Editing a minibinder against a DUF3240 family protein

Target, a DUF3240 family protein from a Myxococcota bacterium: MKCLSIVIHEAARENLVDQLSSNPAVRHWQVVQAQGRYTSGHLNPFETTSDKVSGNIPRVRFDILIDEQHIPPIVELLRMCKTCVKGRGLYWVTDLQDFGEF

Starting design, a 75-residue minibinder: VSEEERLERKRALFLASVVEQALEQGRSPEQVEKVLRAAEQAFENPEFAATILRFDDDQVRFFGRRFAHMELRKQ

The site on the target is mostly helical. One part holds the nonpolar P72, P73, I74, L77 and M80, bordered by Q69, H70, the acidic E76 and the cysteines C81 and C84. Beside it lies a more polar stretch, running from E14, N15, D18 and Q19 into a loop with S21, S22, N23 and A25. The binder faces this surface with helix 3, helix 4 and the loop between them.

All structures and outcomes here are computed, with no experimental confirmation. Each step edits the running best, initially the starting design, and is compared with it. Edits always name binder residues.

Step 1 combines F48W, Q59D and F63I. Binder F48 rests on target M80, Q59 hydrogen-bonds to the backbone of target Q69 and touches P73, and F63 covers target P73, E76, L77 and M80. The variant is a far poorer predicted binder, with no reliable placement on the target. Aspartate may be too short for the backbone bond, and isoleucine lacks the ring's broad face.

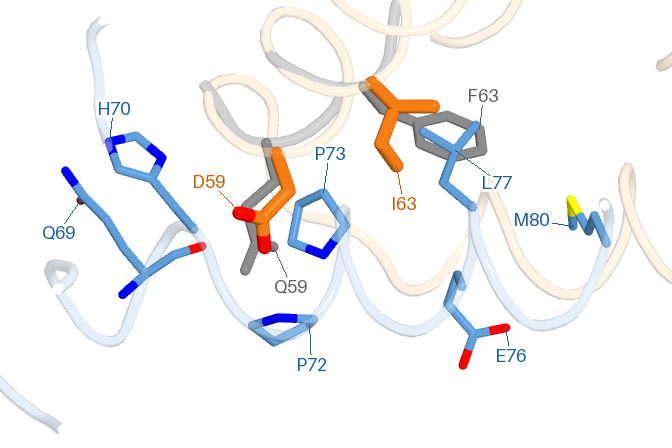
F63I and Q59D overlaid on the earlier pose near target Q69, P73 and L77, with old side chains gray, new ones orange and target residues blue. These views use one predicted model apiece and draw its polar contacts as dashes; the text follows the consensus of the predictions, so the two can differ.

Step 2 tries R54V, F62I and R66V. Binder R54 only grazes target E76, F62 lies against target N23, A25, H70, P73 and I74, and R66 hydrogen-bonds to target Q19 and S22 while touching N23. A much poorer predicted binder results, and its position is uncertain. All the replacements are smaller and beta-branched, so they may leave gaps and weaken their helices.

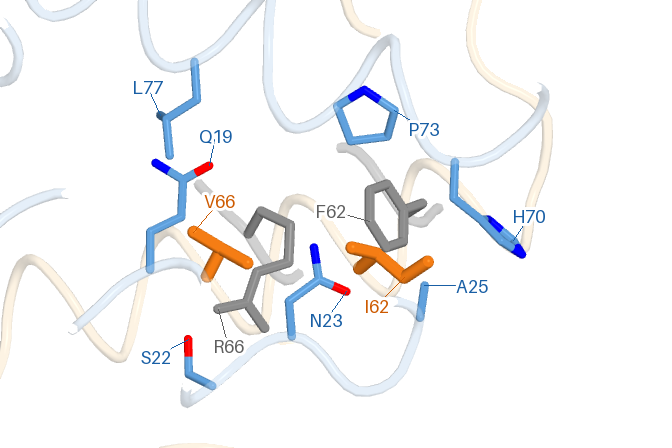
R66V and F62I near target Q19, S22, H70 and P73.

In step 3, F48E, F62A and F63H replace the rings that meet target M80, H70 and L77, respectively. This is a far poorer predicted binder, without a trustworthy pose. Exchanging so much nonpolar surface for a charge, a methyl group and a polar ring probably undermines the packing.

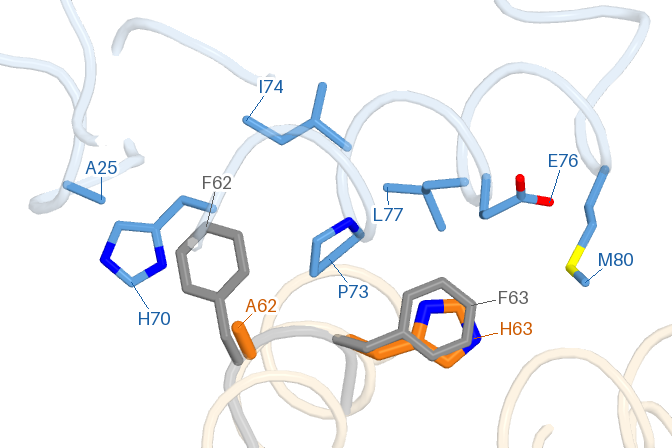
F62A and F63H overlaid on the earlier pose near target H70, P73 and L77.

Step 4 pairs Q59R with F63V, changing the glutamine bonded to target Q69 and the ring spanning target P73 to M80. Again the variant is a much poorer predicted binder, with no dependable pose. Valine probably cannot fill the ring's space, though the arginine may also contribute.

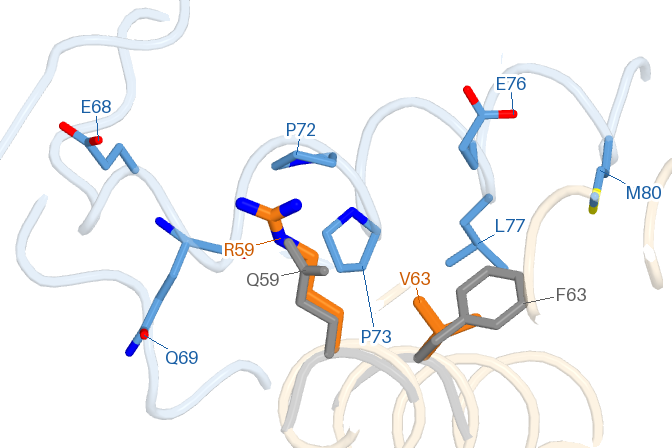
Q59R and F63V overlaid on the earlier pose near target Q69, P73 and L77.

Step 5 makes R54I and R66M, removing the arginine at the edge of target E76 and the one bonded to target Q19 and S22. The design is a poorer predicted binder and cannot be placed with confidence. Neither new side chain can replace arginine's polar interactions, but without a pose the cause stays unclear.

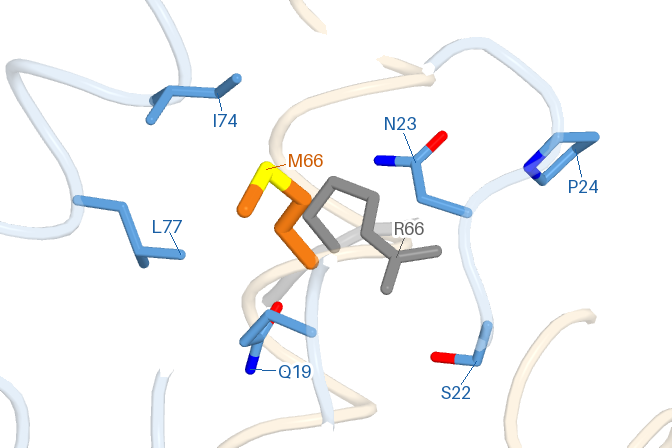
R66M near target Q19, S22, N23 and L77.

Step 6 brings E8R, Q41E and R66L. Binder E8 and Q41, in helices 1 and 2, have no lasting contact with the target, while R66 bonds to target Q19 and S22. The result is a far better predicted binder, and it becomes the running best with all three edits. L66 has a backbone hydrogen bond with target Q19 and nestles against P73, I74 and L77. Binder H69 gains contact with target D18 and Q19, and binder M70 with target C84. Leucine's fit to that nonpolar patch is the likeliest reason, although the other edits, still away from the target, could help indirectly.

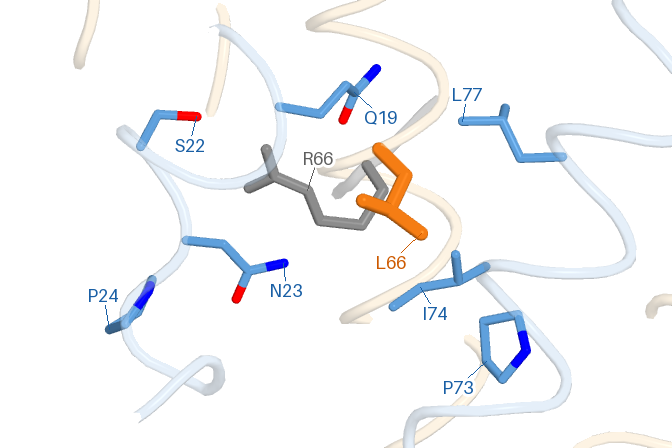
R66L near target Q19, P73, I74 and L77.

Step 7 introduces Q59R, F63H and F67P. Binder Q59 bonds to target Q69, F63 sits on the patch around target L77, and F67 just brushes L77. The outcome is a far poorer predicted binder with no settled pose. Proline may disrupt helix 4, and histidine puts polar atoms against a largely nonpolar surface.

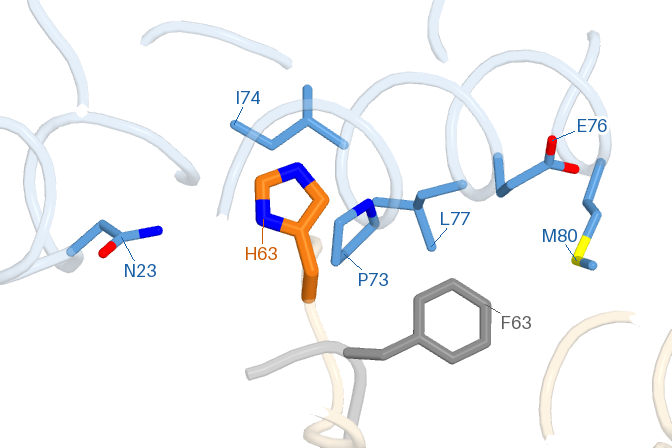
F63H overlaid on the earlier pose near target P73, E76 and L77.

Step 8 consists of F55L, L66K and R73E. Binder F55 covers target P72, P73 and E76, L66 occupies the nonpolar patch, and binder R73 forms a salt bridge with target D18 and a hydrogen bond with N15. This variant is a much poorer predicted binder, and its docking is unreliable. Glutamate would be expected to repel target D18, while lysine would bring charge into the patch.

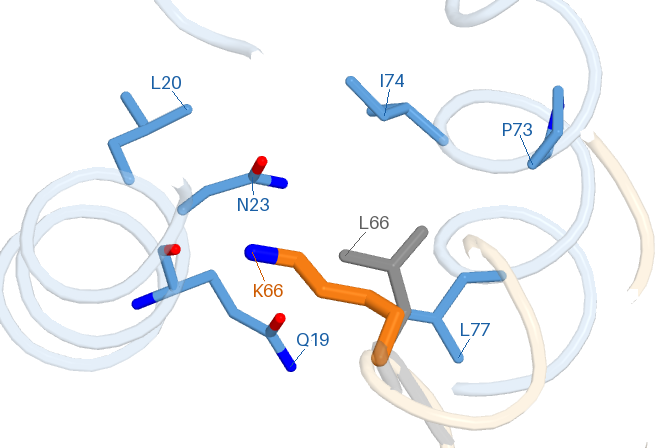
L66K overlaid on the earlier pose near target P73, I74 and L77.

Step 9 joins Q25R and H69R. Binder Q25, in helix 1, has no stable target contact, and H69 touches target D18 and Q19, hydrogen-bonding to S22 and the D18 backbone. A far better predicted binder emerges, and both edits pass into the running best. R25 forms a salt bridge with target D18. R69 hydrogen-bonds to the backbone of target D18, Q19, S21 and S22 and lies against Q19 and N23. Binder L66 now also packs against target Q19, while F62 leaves target N23. Arginine's long reach and multiple donors probably suit the carbonyls where the target helix ends, but the gain cannot be divided between the edits.

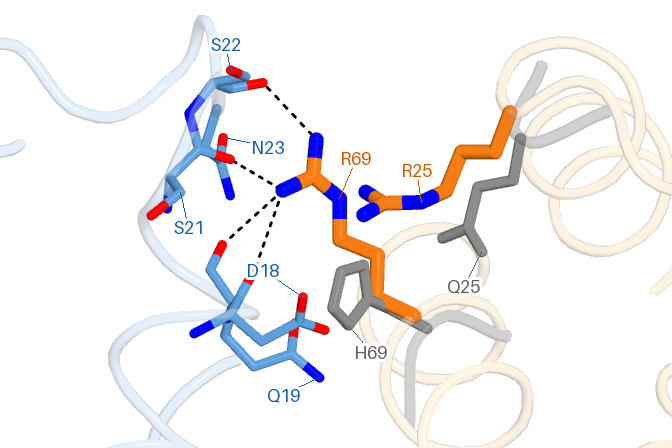
H69R and Q25R near target D18, Q19, S21 and S22.

Step 10 tests T51R and F55Y. Binder T51 touches target E76 and M80, and F55 lies over target P72, P73 and E76. Together they yield a far poorer predicted binder. R51 forms a salt bridge with target E76 but gives up M80, and binder R54 loses its own bridge to E76. Y55 keeps only target P73. The new charge pair seems merely to replace an existing one while packing is lost.

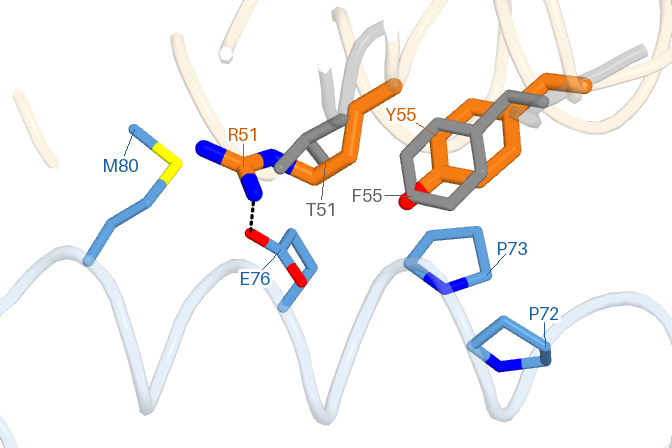
F55Y and T51R near target P72, P73, E76 and M80.

Step 11 applies E47I, Q59M and L66K. Binder E47 hardly reaches target M80, Q59 bonds to target Q69, and L66 contacts target Q19, P73, I74 and L77. The design is a much poorer predicted binder, with no credible pose. Methionine cannot donate glutamine's hydrogen bond, and lysine again seems ill matched to the patch.

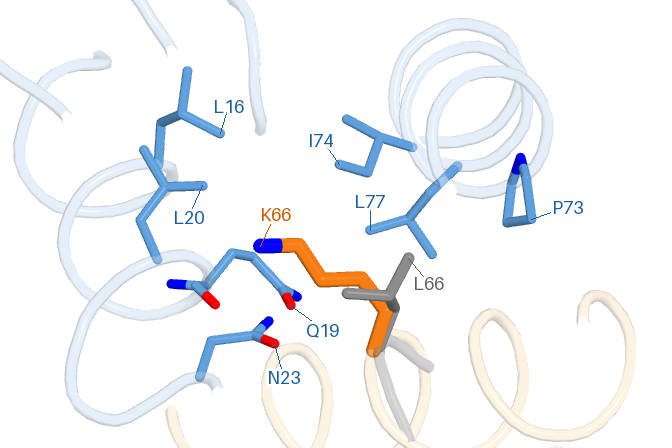
L66K overlaid on the earlier pose near target Q19, I74 and L77.

In step 12, E47S, R54N and L66F alter the marginal contact with target M80, the salt bridge to target E76 and the leucine against target I74 and L77. This too is a far poorer predicted binder whose placement is uncertain. Asparagine cannot form the salt bridge, and phenylalanine may be too bulky for leucine's space.

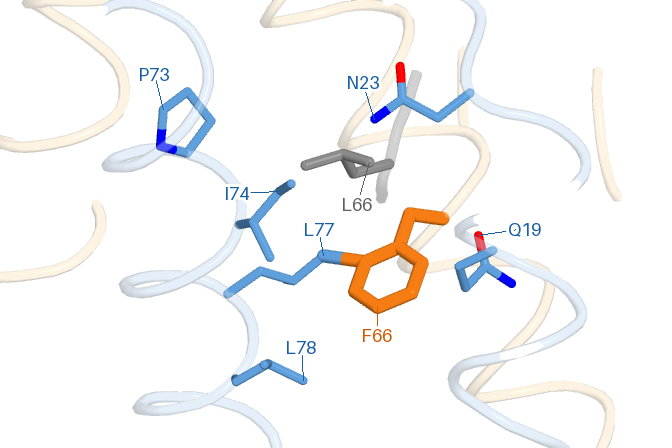
L66F near target Q19, P73, I74 and L77.

Step 13 makes F63L and L66M. Both old residues touch target P73 and L77, with F63 also reaching target E76 and L66 reaching Q19 and I74. The variant is a poorer predicted binder. L63 loses target E76, and M66 stops packing on target Q19, though its backbone bond remains. Binder R54 loses its salt bridge and R69 its hold on target Q19, while F48 gains target E76 and F62 regains N23. Shape appears to matter here even among nonpolar side chains.

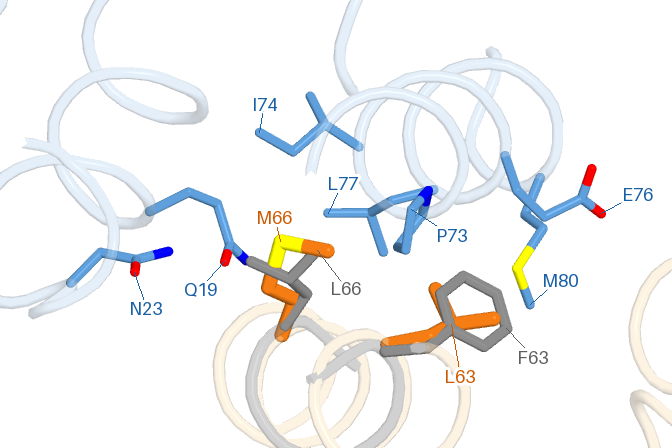
L66M and F63L near target Q19, P73, E76 and L77.

Step 14 combines L66N, R69H and M70H. Binder L66 fills the nonpolar patch, R69 bonds to the target backbone around S21, and M70 rests on target L77, C81 and C84. What results is a much poorer predicted binder, lacking a reliable pose. Polar side chains probably suit positions 66 and 70 badly, and histidine has less reach than arginine.

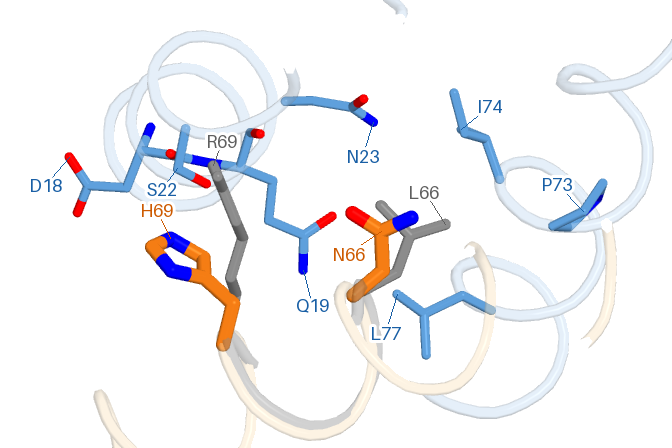
R69H and L66N near target D18, Q19, S22 and L77.

Step 15 tries F55Y, Q59E and R69M, at the ring on target P72 and P73 and the residues bonded to the target backbone at Q69 and around S21. The variant is a far poorer predicted binder and finds no convincing position. Neither glutamate nor methionine offers a side-chain donor for backbone carbonyls, which may explain the loss.

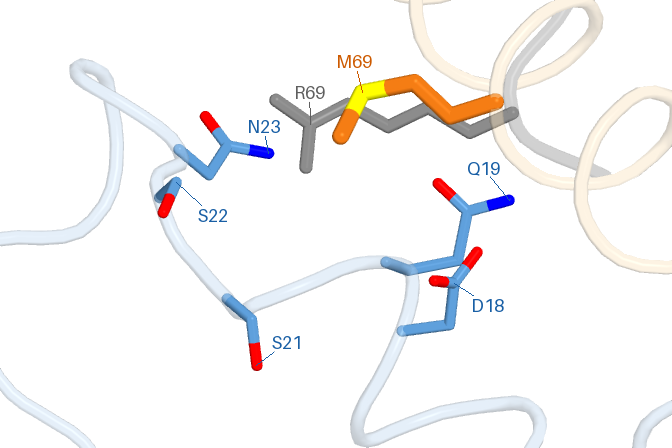
R69M overlaid on the earlier pose near target D18, Q19, S21 and S22.

Step 16 brings F62Y, F67H and R73P. Binder F62 contacts target A25, H70, P73 and I74, F67 skims target L77, and binder R73 lies along target E14, N15 and D18, bonding to N15. These edits give a far poorer predicted binder. Y62 keeps the ring's contacts and adds a hydrogen bond to target N23, and H67 remains marginal. The proline has no lasting target contact, binder K74 picks up a salt bridge to target D18, and L66 loses target L77. Losing the arginine and perhaps distorting helix 4 may outweigh the new bonds.

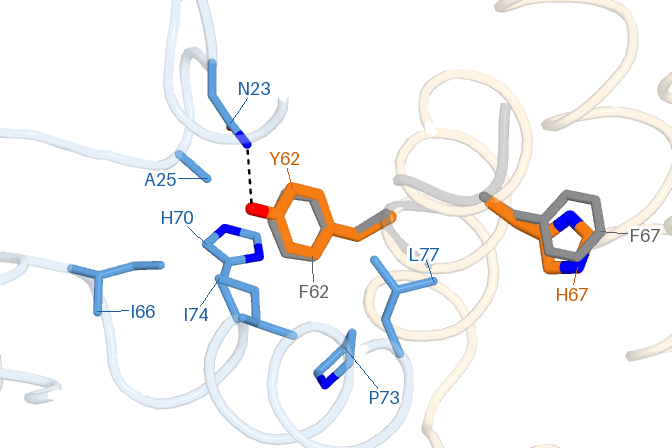
F62Y and F67H near target N23, H70, P73 and L77.

Step 17 makes F63L, R69K and M70L. Binder F63 touches target P73, E76 and L77, R69 bonds along the target backbone, and M70 meets target L77, C81 and C84. The design is a poorer predicted binder. L70 preserves methionine's contacts, but K69 keeps backbone bonds only to target D18 and S21. As in step 13, L63 loses target E76, binder R54 loses its bridge, and F48 and F62 gain target E76 and N23, respectively. That repetition suggests F63L drives the rearrangement, while lysine's sparser bonding may add to the cost.

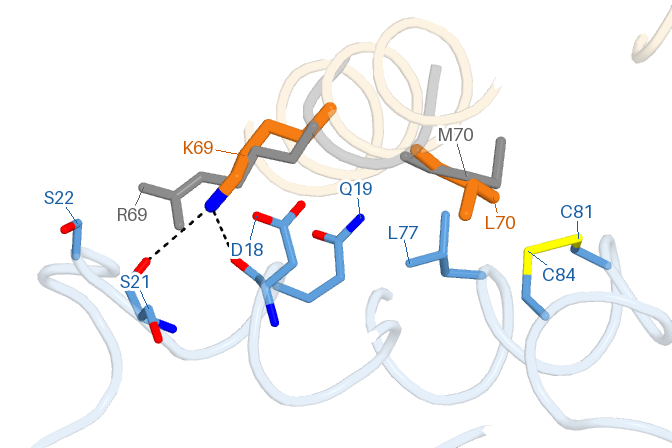
R69K and M70L near target D18, S21, L77 and C81.

The best design overall comes from step 9 and carries E8R, Q25R, Q41E, R66L and H69R. It is a far better predicted binder than the start, and its interface is modelled with confidence.

Final design: VSEEERLRRKRALFLASVVEQALERGRSPEQVEKVLRAAEEAFENPEFAATILRFDDDQVRFFGRLFARMELRKQ

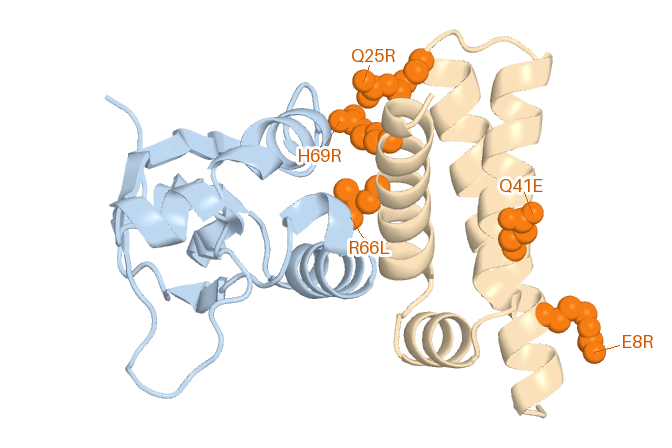
The final complex, with the target pale blue, the binder pale orange and side chains that differ from the start as orange spheres.

The predictions favor a closely fitted nonpolar center on target P73, I74 and L77, supplied by binder F62, F63 and L66. Binder F55 extends it to target P72, F48 and T51 cover target M80, and M70 reaches the target cysteines. Around it they favor long hydrogen-bond donors: binder R69 for the backbone from target D18 to S22, Q59 for the backbone of target Q69, R25 for target D18, R54 for target E76, and R73 for target N15.

They disfavor smaller side chains at binder positions 62 and 63, charged, polar or bulkier ones at 66, loss of the donors at 59 and 69, proline in helix 4, and extra polar bonds that come at the expense of packing. Because every step changes several residues together, each of these preferences remains an inference.